The target is a DUF3168 domain-containing protein.

Target sequence: MDSVLKDVGAYKNRILSLFINSPEIISLLLNDNLTDDNVENLVYSQIFPYLYVNETQTDQLSYLCIEVEVPRVPTKMIKDMKIIVWAYCHKGIMKYSKKDYLGTRADILADMADQCLTGSDSFGIGRPSLESVTYFFPNDKYYGRQLIYTMPEFKVKSR

Starting minibinder sequence: SRERRNARLLERIVEKGDKDPIQGALQSAREFYAEYRDTAAPDTIALIERVMAKAERLLEEMS

Folding the sequences together gives this model.
Amino acid sequence: MDSVLKDVGAYKNRILSLFINSPEIISLLLNDNLTDDNVENLVYSQIFPYLYVNETQTDQLSYLCIEVEVPRVPTKMIKDMKIIVWAYCHKGIMKYSKKDYLGTRADILADMADQCLTGSDSFGIGRPSLESVTYFFPNDKYYGRQLIYTMPEFKVKSR
Amino acid sequence: SRERRNARLLERIVEKGDKDPIQGALQSAREFYAEYRDTAAPDTIALIERVMAKAERLLEEMS
């Protein structure tokens, strides 16, 4: 099982790389305060490789969290990988106006994350398939989306 | 560059992550090195080498 856990970490890192290389996601997270320097510092501050909700902070910021699950641990190097994305924003910054974008900040952030995951064969094995989009209400101050993907053709690397 | 940004991402994960994220970063850094050692900028390769070394040391300390 050690190889499965290491592979999960590597796949999370691939997703994080997709997000920090998306100008649209960076612009949404930094409130159009764009800089090309140190965007990797968004990881563990506004982008997390696990579900993170800061219950004691009231920052008017946006967040992007991911999880990678293997619902079945096969004895023969199969199979179904599940990717979960949480895209959520403080309600105070939900109004967002940018040319050619429609919806709330949380809607647009979720859409940009979806485009990163499904816009190309970024995993080299296949494309995640979007299975559900639901509301995400971590607390009274934040609203967002939960996106769930599967990769039914994904094979776990053999060790 | 994208390669340099990705290398700095792995460094960030090694600095902030727990055991499993660091193991994933080490795997990613080894894959990067194997693929880009002859084509990436020398300072980016040097960064990846430092990331691998730090991740290996931290994982040994955690075992």
């Amino acid at each position: 099982m050690d190889s499965v856990l290491k592979d999960v970490g590597a796949y999370k890192n691939r997703i994080l790389s997709l997000f920090i290389n998306s100008p649209e996601i960076i612009s949404l997270l930094l409130n159009d305060n764009l800089t090309d320097d140190n965007v990797e510092n968004l990881v563990y501050s506004q982008i997390f490789p696990y579900l993170y909700v800061n219950e004691t902070q009231t920052d008017q910021l946006s967040y992007l969290c991911i999880e990678v699950e293997v619902p079945r641990v096969p004895t023969k190097m199969i199979k179904d990988m599940k990717i979960i994305v949480w895209a959520y924003c403080h309600k105070g910054i939900m109004k967002y106006s940018k040319k050619d974008y429609l919806g709330t900040r949380a809607d647009i952030l979720a859409d940009m994350a979806d485009q990163c995951l499904t816009g190309s064969d970024s995993f080299g094995i296949g494309r995640p398939s979007l299975e559900s989009v639901t509301y995400f209400f971590p607390n009274d101050k934040y609203y967002g989306r939960q996106l769930i993907y599967t990769m039914p053709e994904f094979k776990v690397k053999s060790r | 560059s994208r390669e340099r940004r990705n290398a700095r991402l792995l460094e960030r994960i090694v600095e902030k992550g727990d055991k499993d994220p660091i193991q994933g970063a080490l795997q990613s850094a080894r894959e990067f090195y194997a693929e880009y050692r002859d084509t990436a900028a020398p300072d980016t390769i040097a960064l990846i080498e430092r990331v691998m070394a730090k991740a290996e040391r931290l994982l040994e300390e955690m075992s």

Every structure and binding change described here is a computational prediction, not an experimental observation.

## Candidate 1: S28->A

Q: Is S28->A, in the binder's second helix, a neutral edit as far as binding goes?

A: No, it is predicted to be detrimental. S28 only grazes the target's A10 and N13, and alanine keeps no lasting contact at all. The serine hydroxyl may contribute more than that light touch suggests. The starting design remains the current lead.

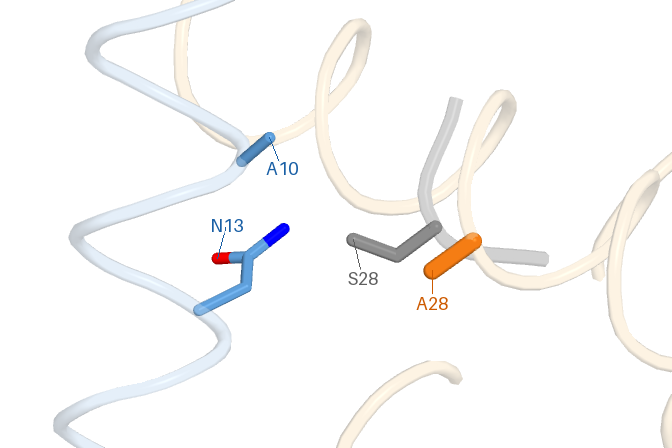
S28->A is shown beside target A10 and N13, with the old side chain gray, the new one orange and target residues blue. In every panel, a dashed line is a polar contact in that particular model; the text goes by what most predictions agree on, which may be fewer bonds.

## Candidate 2: N6->L and Q27->G

Q: Would you expect N6->L in helix 1, with Q27->G in helix 2, to loosen the binder's hold?

A: Yes, the predicted hold loosens greatly. N6 hydrogen-bonds to target S17 and N21, while Q27 rests against target K6. This candidate cannot be placed reliably, so its contacts are unknown. Leucine's side chain cannot hydrogen-bond and glycine tends to destabilize helices, so either edit could be responsible.

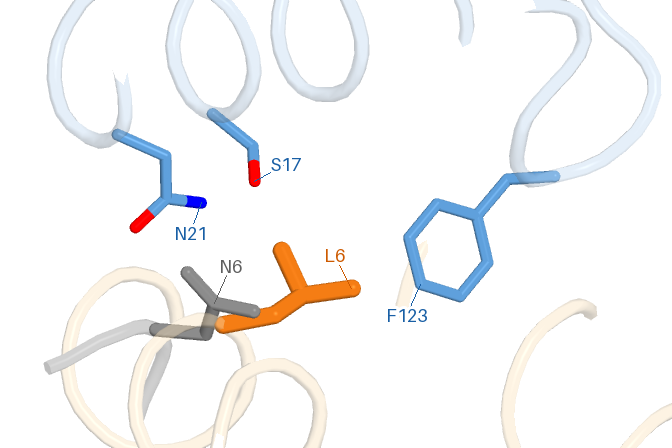
N6->L is shown with target S17 and N21.

## Candidate 3: N6->G and Q27->M

Q: Should I worry that N6->G and Q27->M might wreck binding?

A: Binding is predicted to worsen. G6 gives up the hydrogen bonds to target S17 and N21, and M27 only brushes target K6, D7 and A10. The backbone of binder G24 also loses its hydrogen bond to target N13. Losing polar contacts is a plausible cause, though neither edit is tested alone.

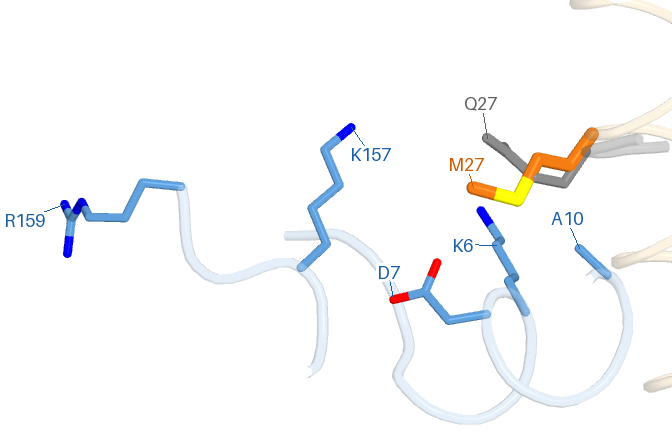
Q27->M is shown with target K6, D7 and A10.

## Candidate 4: R5->Y and Q27->W

Q: Is R5->Y in helix 1, together with Q27->W, neutral for binding?

A: No, the pair is predicted to be highly detrimental. In the current lead, R5 lies against target I20 and V39, and Q27 against target K6. No dependable bound arrangement emerges after the edits. Bulky rings may fit poorly where flexible chains sit, at either position or both.

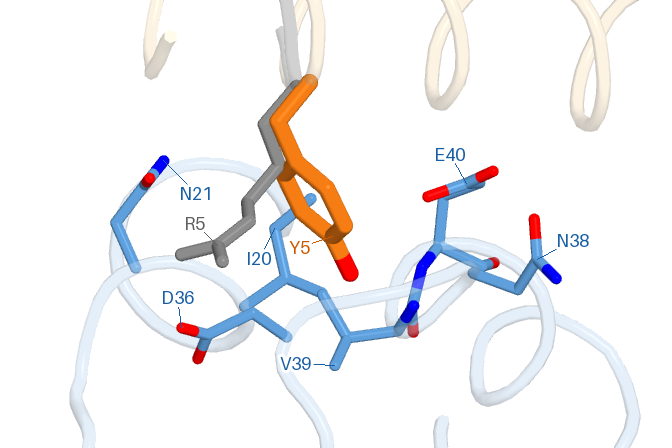
R5->Y is overlaid on the current lead's pose, near target I20, N21, D36 and V39.

## Candidate 5: N6->D and R8->K

Q: Would you expect N6->D and R8->K, both in helix 1, to loosen the hold?

A: Yes, the modelled hold is far weaker, and the binder's placement becomes uncertain. Aspartate lacks the amide donor that N6 offers target S17 and N21. Lysine keeps the charge of R8, which forms a salt bridge with target E40, but has less reach. Either difference might matter.

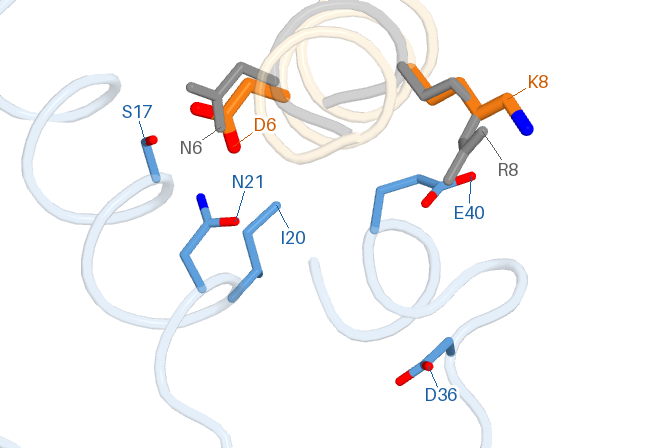
N6->D and R8->K are overlaid on the current lead's pose, near target S17, N21 and E40.

## Candidate 6: E31->Q

Q: I'm worried E31->Q, in helix 2, might wreck binding. Should I be?

A: No, it seems to leave predicted binding about where it is. E31 forms a salt bridge with target R14, whereas uncharged glutamine makes only glancing contact there. The bridge therefore looks dispensable, at least when a similar polar side chain replaces it. The edit is not kept.

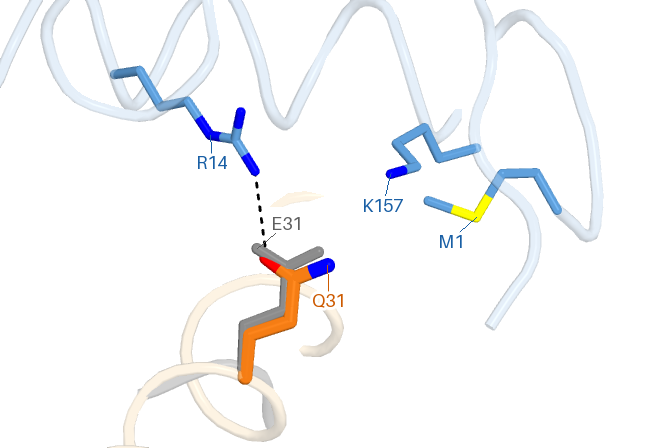
E31->Q is shown with target R14.

## Candidate 7: R12->H

Q: Is R12->H, in helix 1, a neutral edit?

A: Yes, it is predicted to be roughly neutral. R12 leans on target E40 and N41 and hydrogen-bonds to the backbone of N41 and V43. Histidine instead sits against target E40 and V43 and bonds to their backbone, while binder L9 gains contact with E40. The new contacts appear to offset the old. The current lead retains R12.

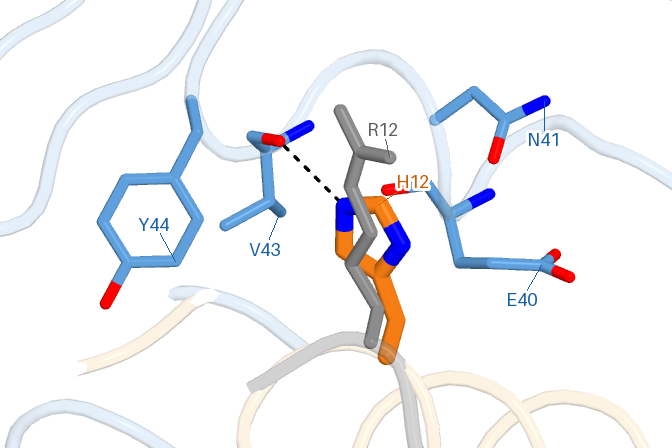
R12->H is shown with target E40, N41, V43 and Y44.

## Candidate 8: R5->K

Q: Would you expect R5->K to loosen the hold on the target?

A: Yes, it loosens sharply in the prediction. R5 covers the hydrophobic target residues I20 and V39, and with lysine no trustworthy complex is found. Both side chains are positive, so charge alone is not enough. Arginine's length and flat guanidinium group, with its hydrogen-bond donors, probably matter here.

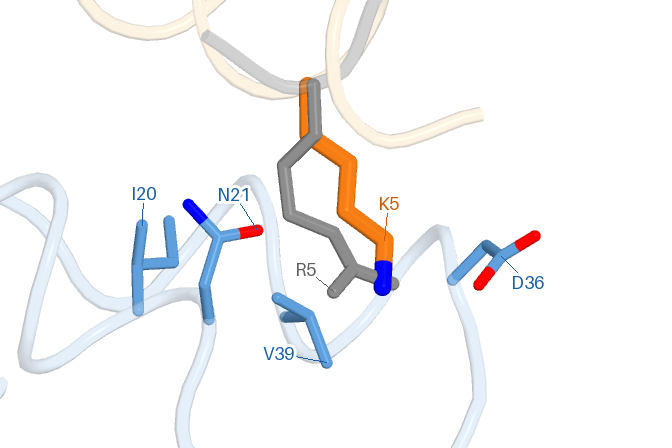
R5->K is shown with target I20, N21, D36 and V39.

## Candidate 9: Q27->R

Q: Is there reason to fear that Q27->R might wreck binding?

A: No, it is predicted to enhance it. Arginine keeps glutamine's contact with target K6, extends to A10 and forms a salt bridge with D7. A long aliphatic stem ending in a positive charge seems well matched to this stretch of target helix. This candidate becomes the current lead.

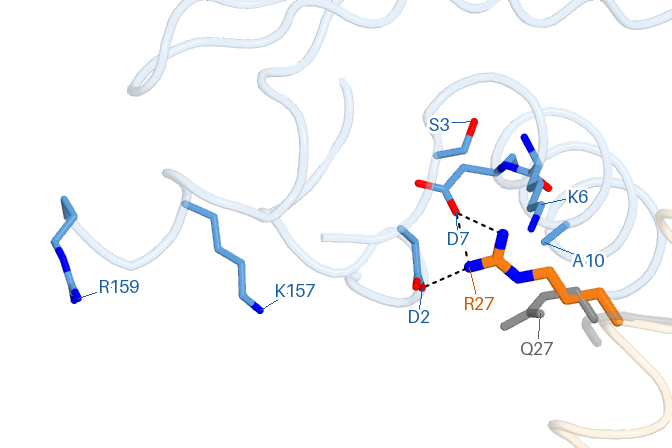
Q27->R is shown with target D2, K6, D7 and A10.

## Candidate 10: E31->A

Q: Is E31->A neutral as far as binding goes?

A: No, it is computed to be detrimental. Alanine loses the salt bridge to target R14. Binder G24 and S28, both hydrogen-bonded to target N13 in the current lead, lose those bonds, although binder I13 now touches N13. Since glutamine is tolerated in the starting design, the cost may come from losing a longer polar side chain more than its charge.

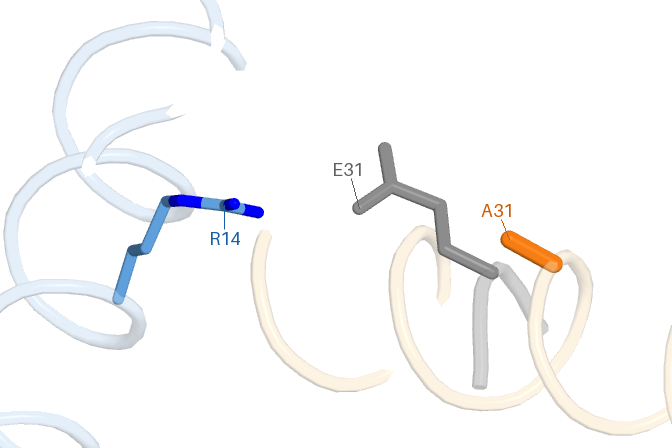
E31->A is shown with target R14.

## Candidate 11: K16->H and S28->E

Q: Would you expect K16->H in helix 1, with S28->E, to loosen the hold?

A: Yes, the predicted hold loosens. Histidine rests on target Y44, as lysine does. E28 only skims target A10 and R14, and the hydrogen bonds from binder S28 and G24 to target N13 disappear. Binder R8 gains a bond to the backbone of target D36, and binder I13 meets target N13, apparently without making up the loss.

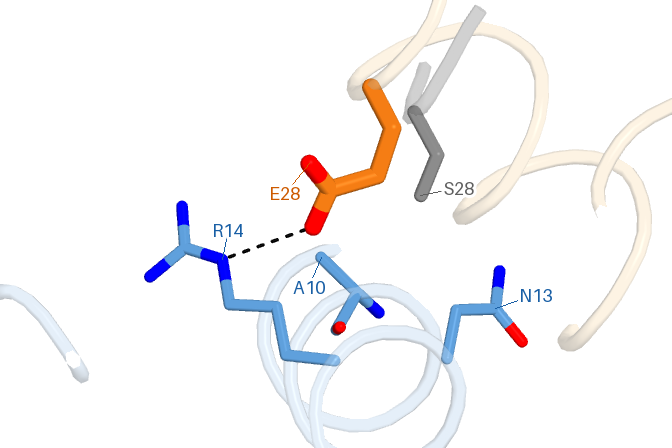
S28->E is shown with target A10, N13 and R14.

## Candidate 12: K16->H

Q: I'm worried K16->H alone might harm binding. Should I be?

A: Yes, binding is predicted to worsen. Both side chains lie against target Y44, so that contact does not explain the result. Elsewhere, binder R5 gains a bond to the backbone of target I20, and binder I13 touches target N13. Binder S28 loses its hydrogen bond to N13, which may contribute.

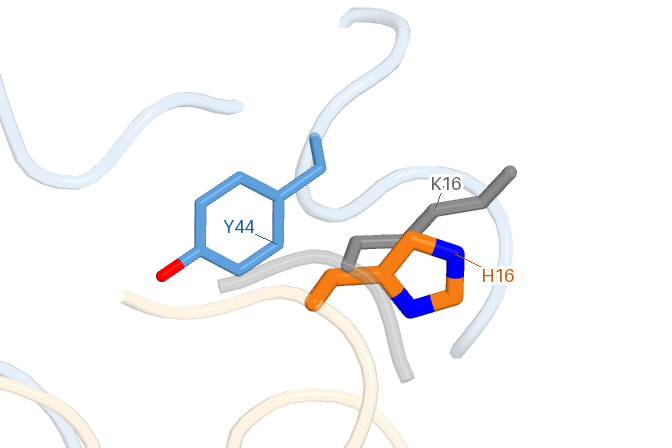
K16->H is shown with target Y44.

## Candidate 13: R2->M and R5->P

Q: Are R2->M and R5->P, near the start of helix 1, neutral together?

A: No, they are predicted to be severely detrimental, leaving no credible docked position. In the current lead, R2 touches target N21, while R5 contacts target I20 and V39, hydrogen-bonds to N21 and forms a salt bridge with D36. Proline cannot supply those polar contacts and may distort the helix, though R2->M could share the blame.

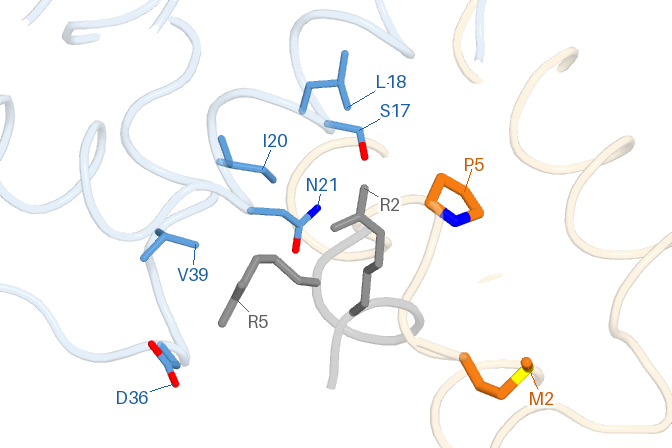
R2->M and R5->P are overlaid on the current lead's pose, near target I20, N21, D36 and V39.

## Candidate 14: G24->F and R27->A

Q: Would you expect G24->F and R27->A, both in helix 2, to loosen the hold?

A: Yes, the computed hold is much looser. G24 bonds through its backbone to target N13, whereas phenylalanine presses against target L5, K6 and G9. A27 abandons target K6 and A10 and the salt bridge to D7. That loss is a likely cause, but the large ring may also hinder close approach.

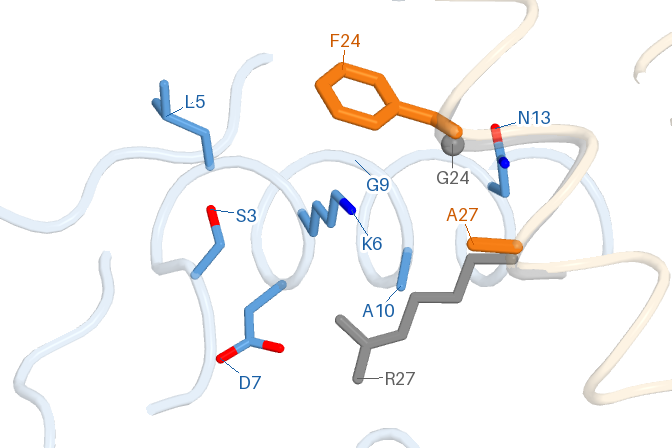
G24->F and R27->A are shown with target L5, K6, D7, G9, A10 and N13.

## Candidate 15: S28->E

Q: Should I worry that S28->E alone might harm binding?

A: Yes, binding is expected to weaken. Glutamate contacts target A10 and forms a salt bridge with R14, and binder I13 reaches target N13. However, binder S28 and G24 give up their hydrogen bonds to N13. In this setting, the new charge pair apparently does not repay what it displaces.

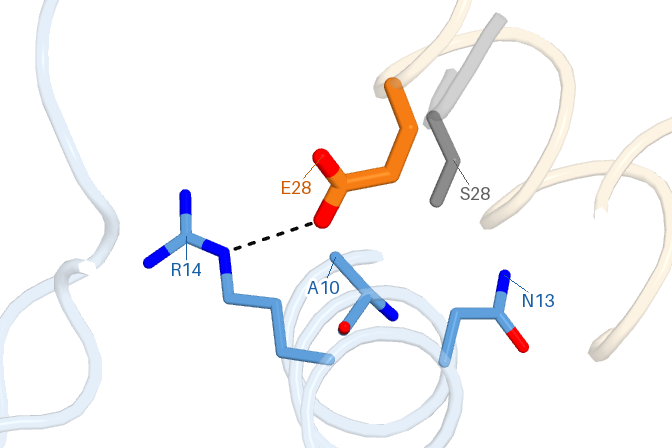
S28->E is shown beside target A10, N13 and R14.

## Candidate 16: K16->H and P21->E

Q: Is K16->H, combined with P21->E in helix 2, neutral for binding?

A: No, the pair is predicted to be beneficial. H16 stays on target Y44. P21 hardly reaches that tyrosine, but glutamate hydrogen-bonds to it and nestles against target Y44, P49 and Y50. Binder I13 also meets Y44, and binder R5 gains bonds to the backbone of target I20 and D36.

Because K16->H alone does worse on the same lead, the gain points to P21->E, probably through its greater reach and hydrogen-bonding carboxylate. Both edits enter the current lead.

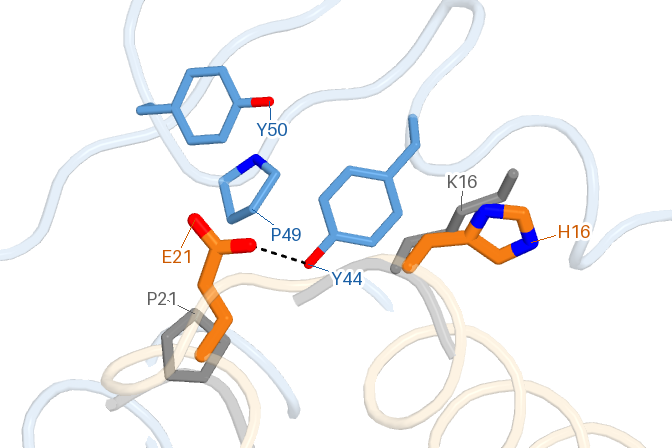
K16->H and P21->E are shown with target Y44, P49 and Y50.

## Candidate 17: L10->F and S28->E

Q: Would you expect L10->F in helix 1, with S28->E, to loosen the hold?

A: No, the predicted hold tightens. L10 touches target N13, while F10 has no stable target contact. E28 lies against target A10, N13 and R14, with a salt bridge to R14. Hydrogen bonds are lost from binder S28 and G24 to target N13, and from binder R5 to target N21.

S28->E alone hurts the previous lead despite the same salt bridge, so context seems to matter. F10 might adjust how the helices sit, or H16 and E21 might change the fit, but the contacts do not settle it. Both edits are carried forward.

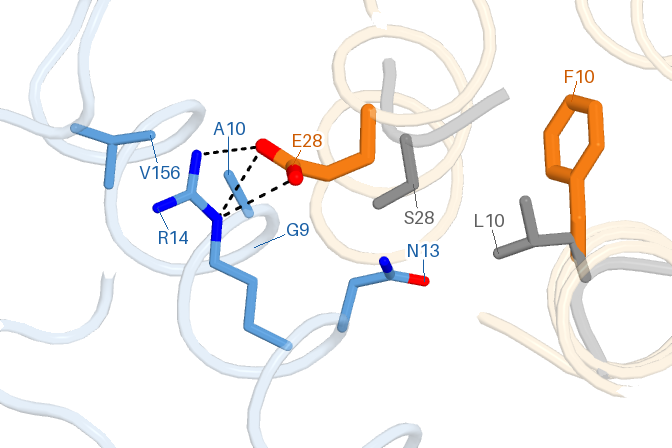
L10->F and S28->E are shown with target A10, N13 and R14.

## Candidate 18: R2->N and E21->P

Q: I'm worried R2->N and E21->P might wreck binding. Should I be?

A: Yes, binding is predicted to worsen greatly. R2 rests on target N21, which the shorter asparagine scarcely reaches. Restoring proline removes the hydrogen bond to target Y44 and the contact with P49. This fits an important role for E21, although the two edits are not separated. Neither is kept.

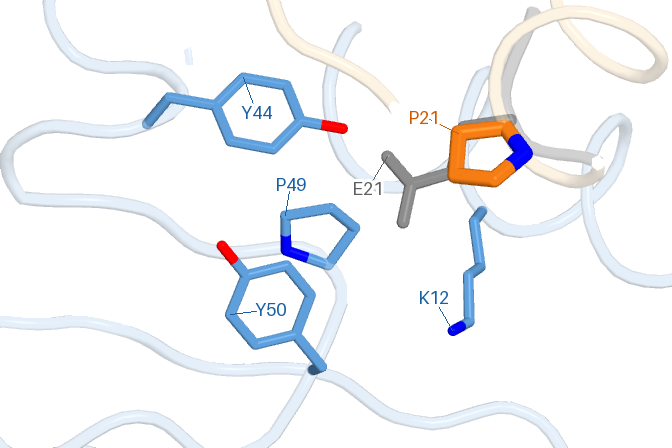
E21->P is shown with target Y44, P49 and Y50.

## What the target wants

The best design is candidate 17, which carries L10->F, K16->H, P21->E, Q27->R and S28->E. It is predicted to bind far better than the starting design, with a confidently modelled interface.

Final sequence: SRERRNARLFERIVEHGDKDEIQGALREAREFYAEYRDTAAPDTIALIERVMAKAERLLEEMS

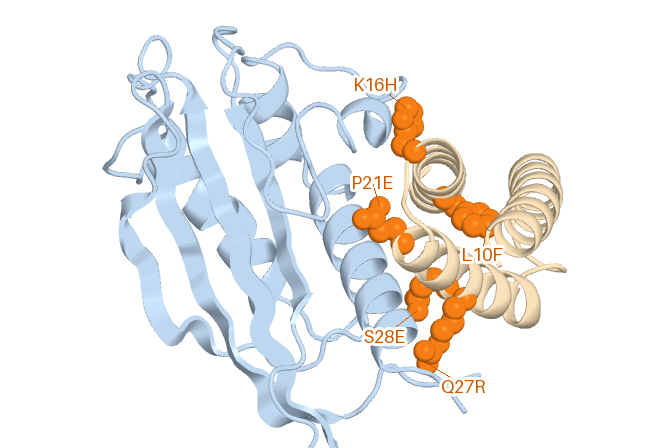
The whole final complex is shown with the target pale blue, the binder pale orange and side chains that differ from the start as orange spheres.

On binder helix 1, the predictions favor arginine at position 5, where it covers target I20 and V39 and pairs with D36. Even lysine substitutes poorly. They also favor keeping N6 for its hydrogen bonds to target S17 and N21, though it is only ever edited alongside another position. Binder L9, never edited, supplies hydrophobic contact with target L16, I20 and V43. Around it, binder R2 meets target N21, and R8 meets target E40. Position 12 accepts arginine or histidine, both of which bond to the target backbone. H16 rests on target Y44, but histidine there is no improvement by itself.

On helix 2, the predictions favor glutamate at 21, reaching target Y44 and P49, and arginine at 27, which pairs with target D2 and D7 in the final design. Glutamate at 28, facing target R14, is favored only in the company of F10, H16 and E21. Position 31 appears to prefer glutamate or glutamine to alanine, although it is not among the final contacts.

The predictions argue against replacing R5 or trimming positions 28 and 31 to alanine. Paired edits that remove N6, E21 or R27 also fare poorly. Neither preserving a charge nor adding a salt bridge guarantees good predicted binding, so each edit needs weighing against the contacts it displaces.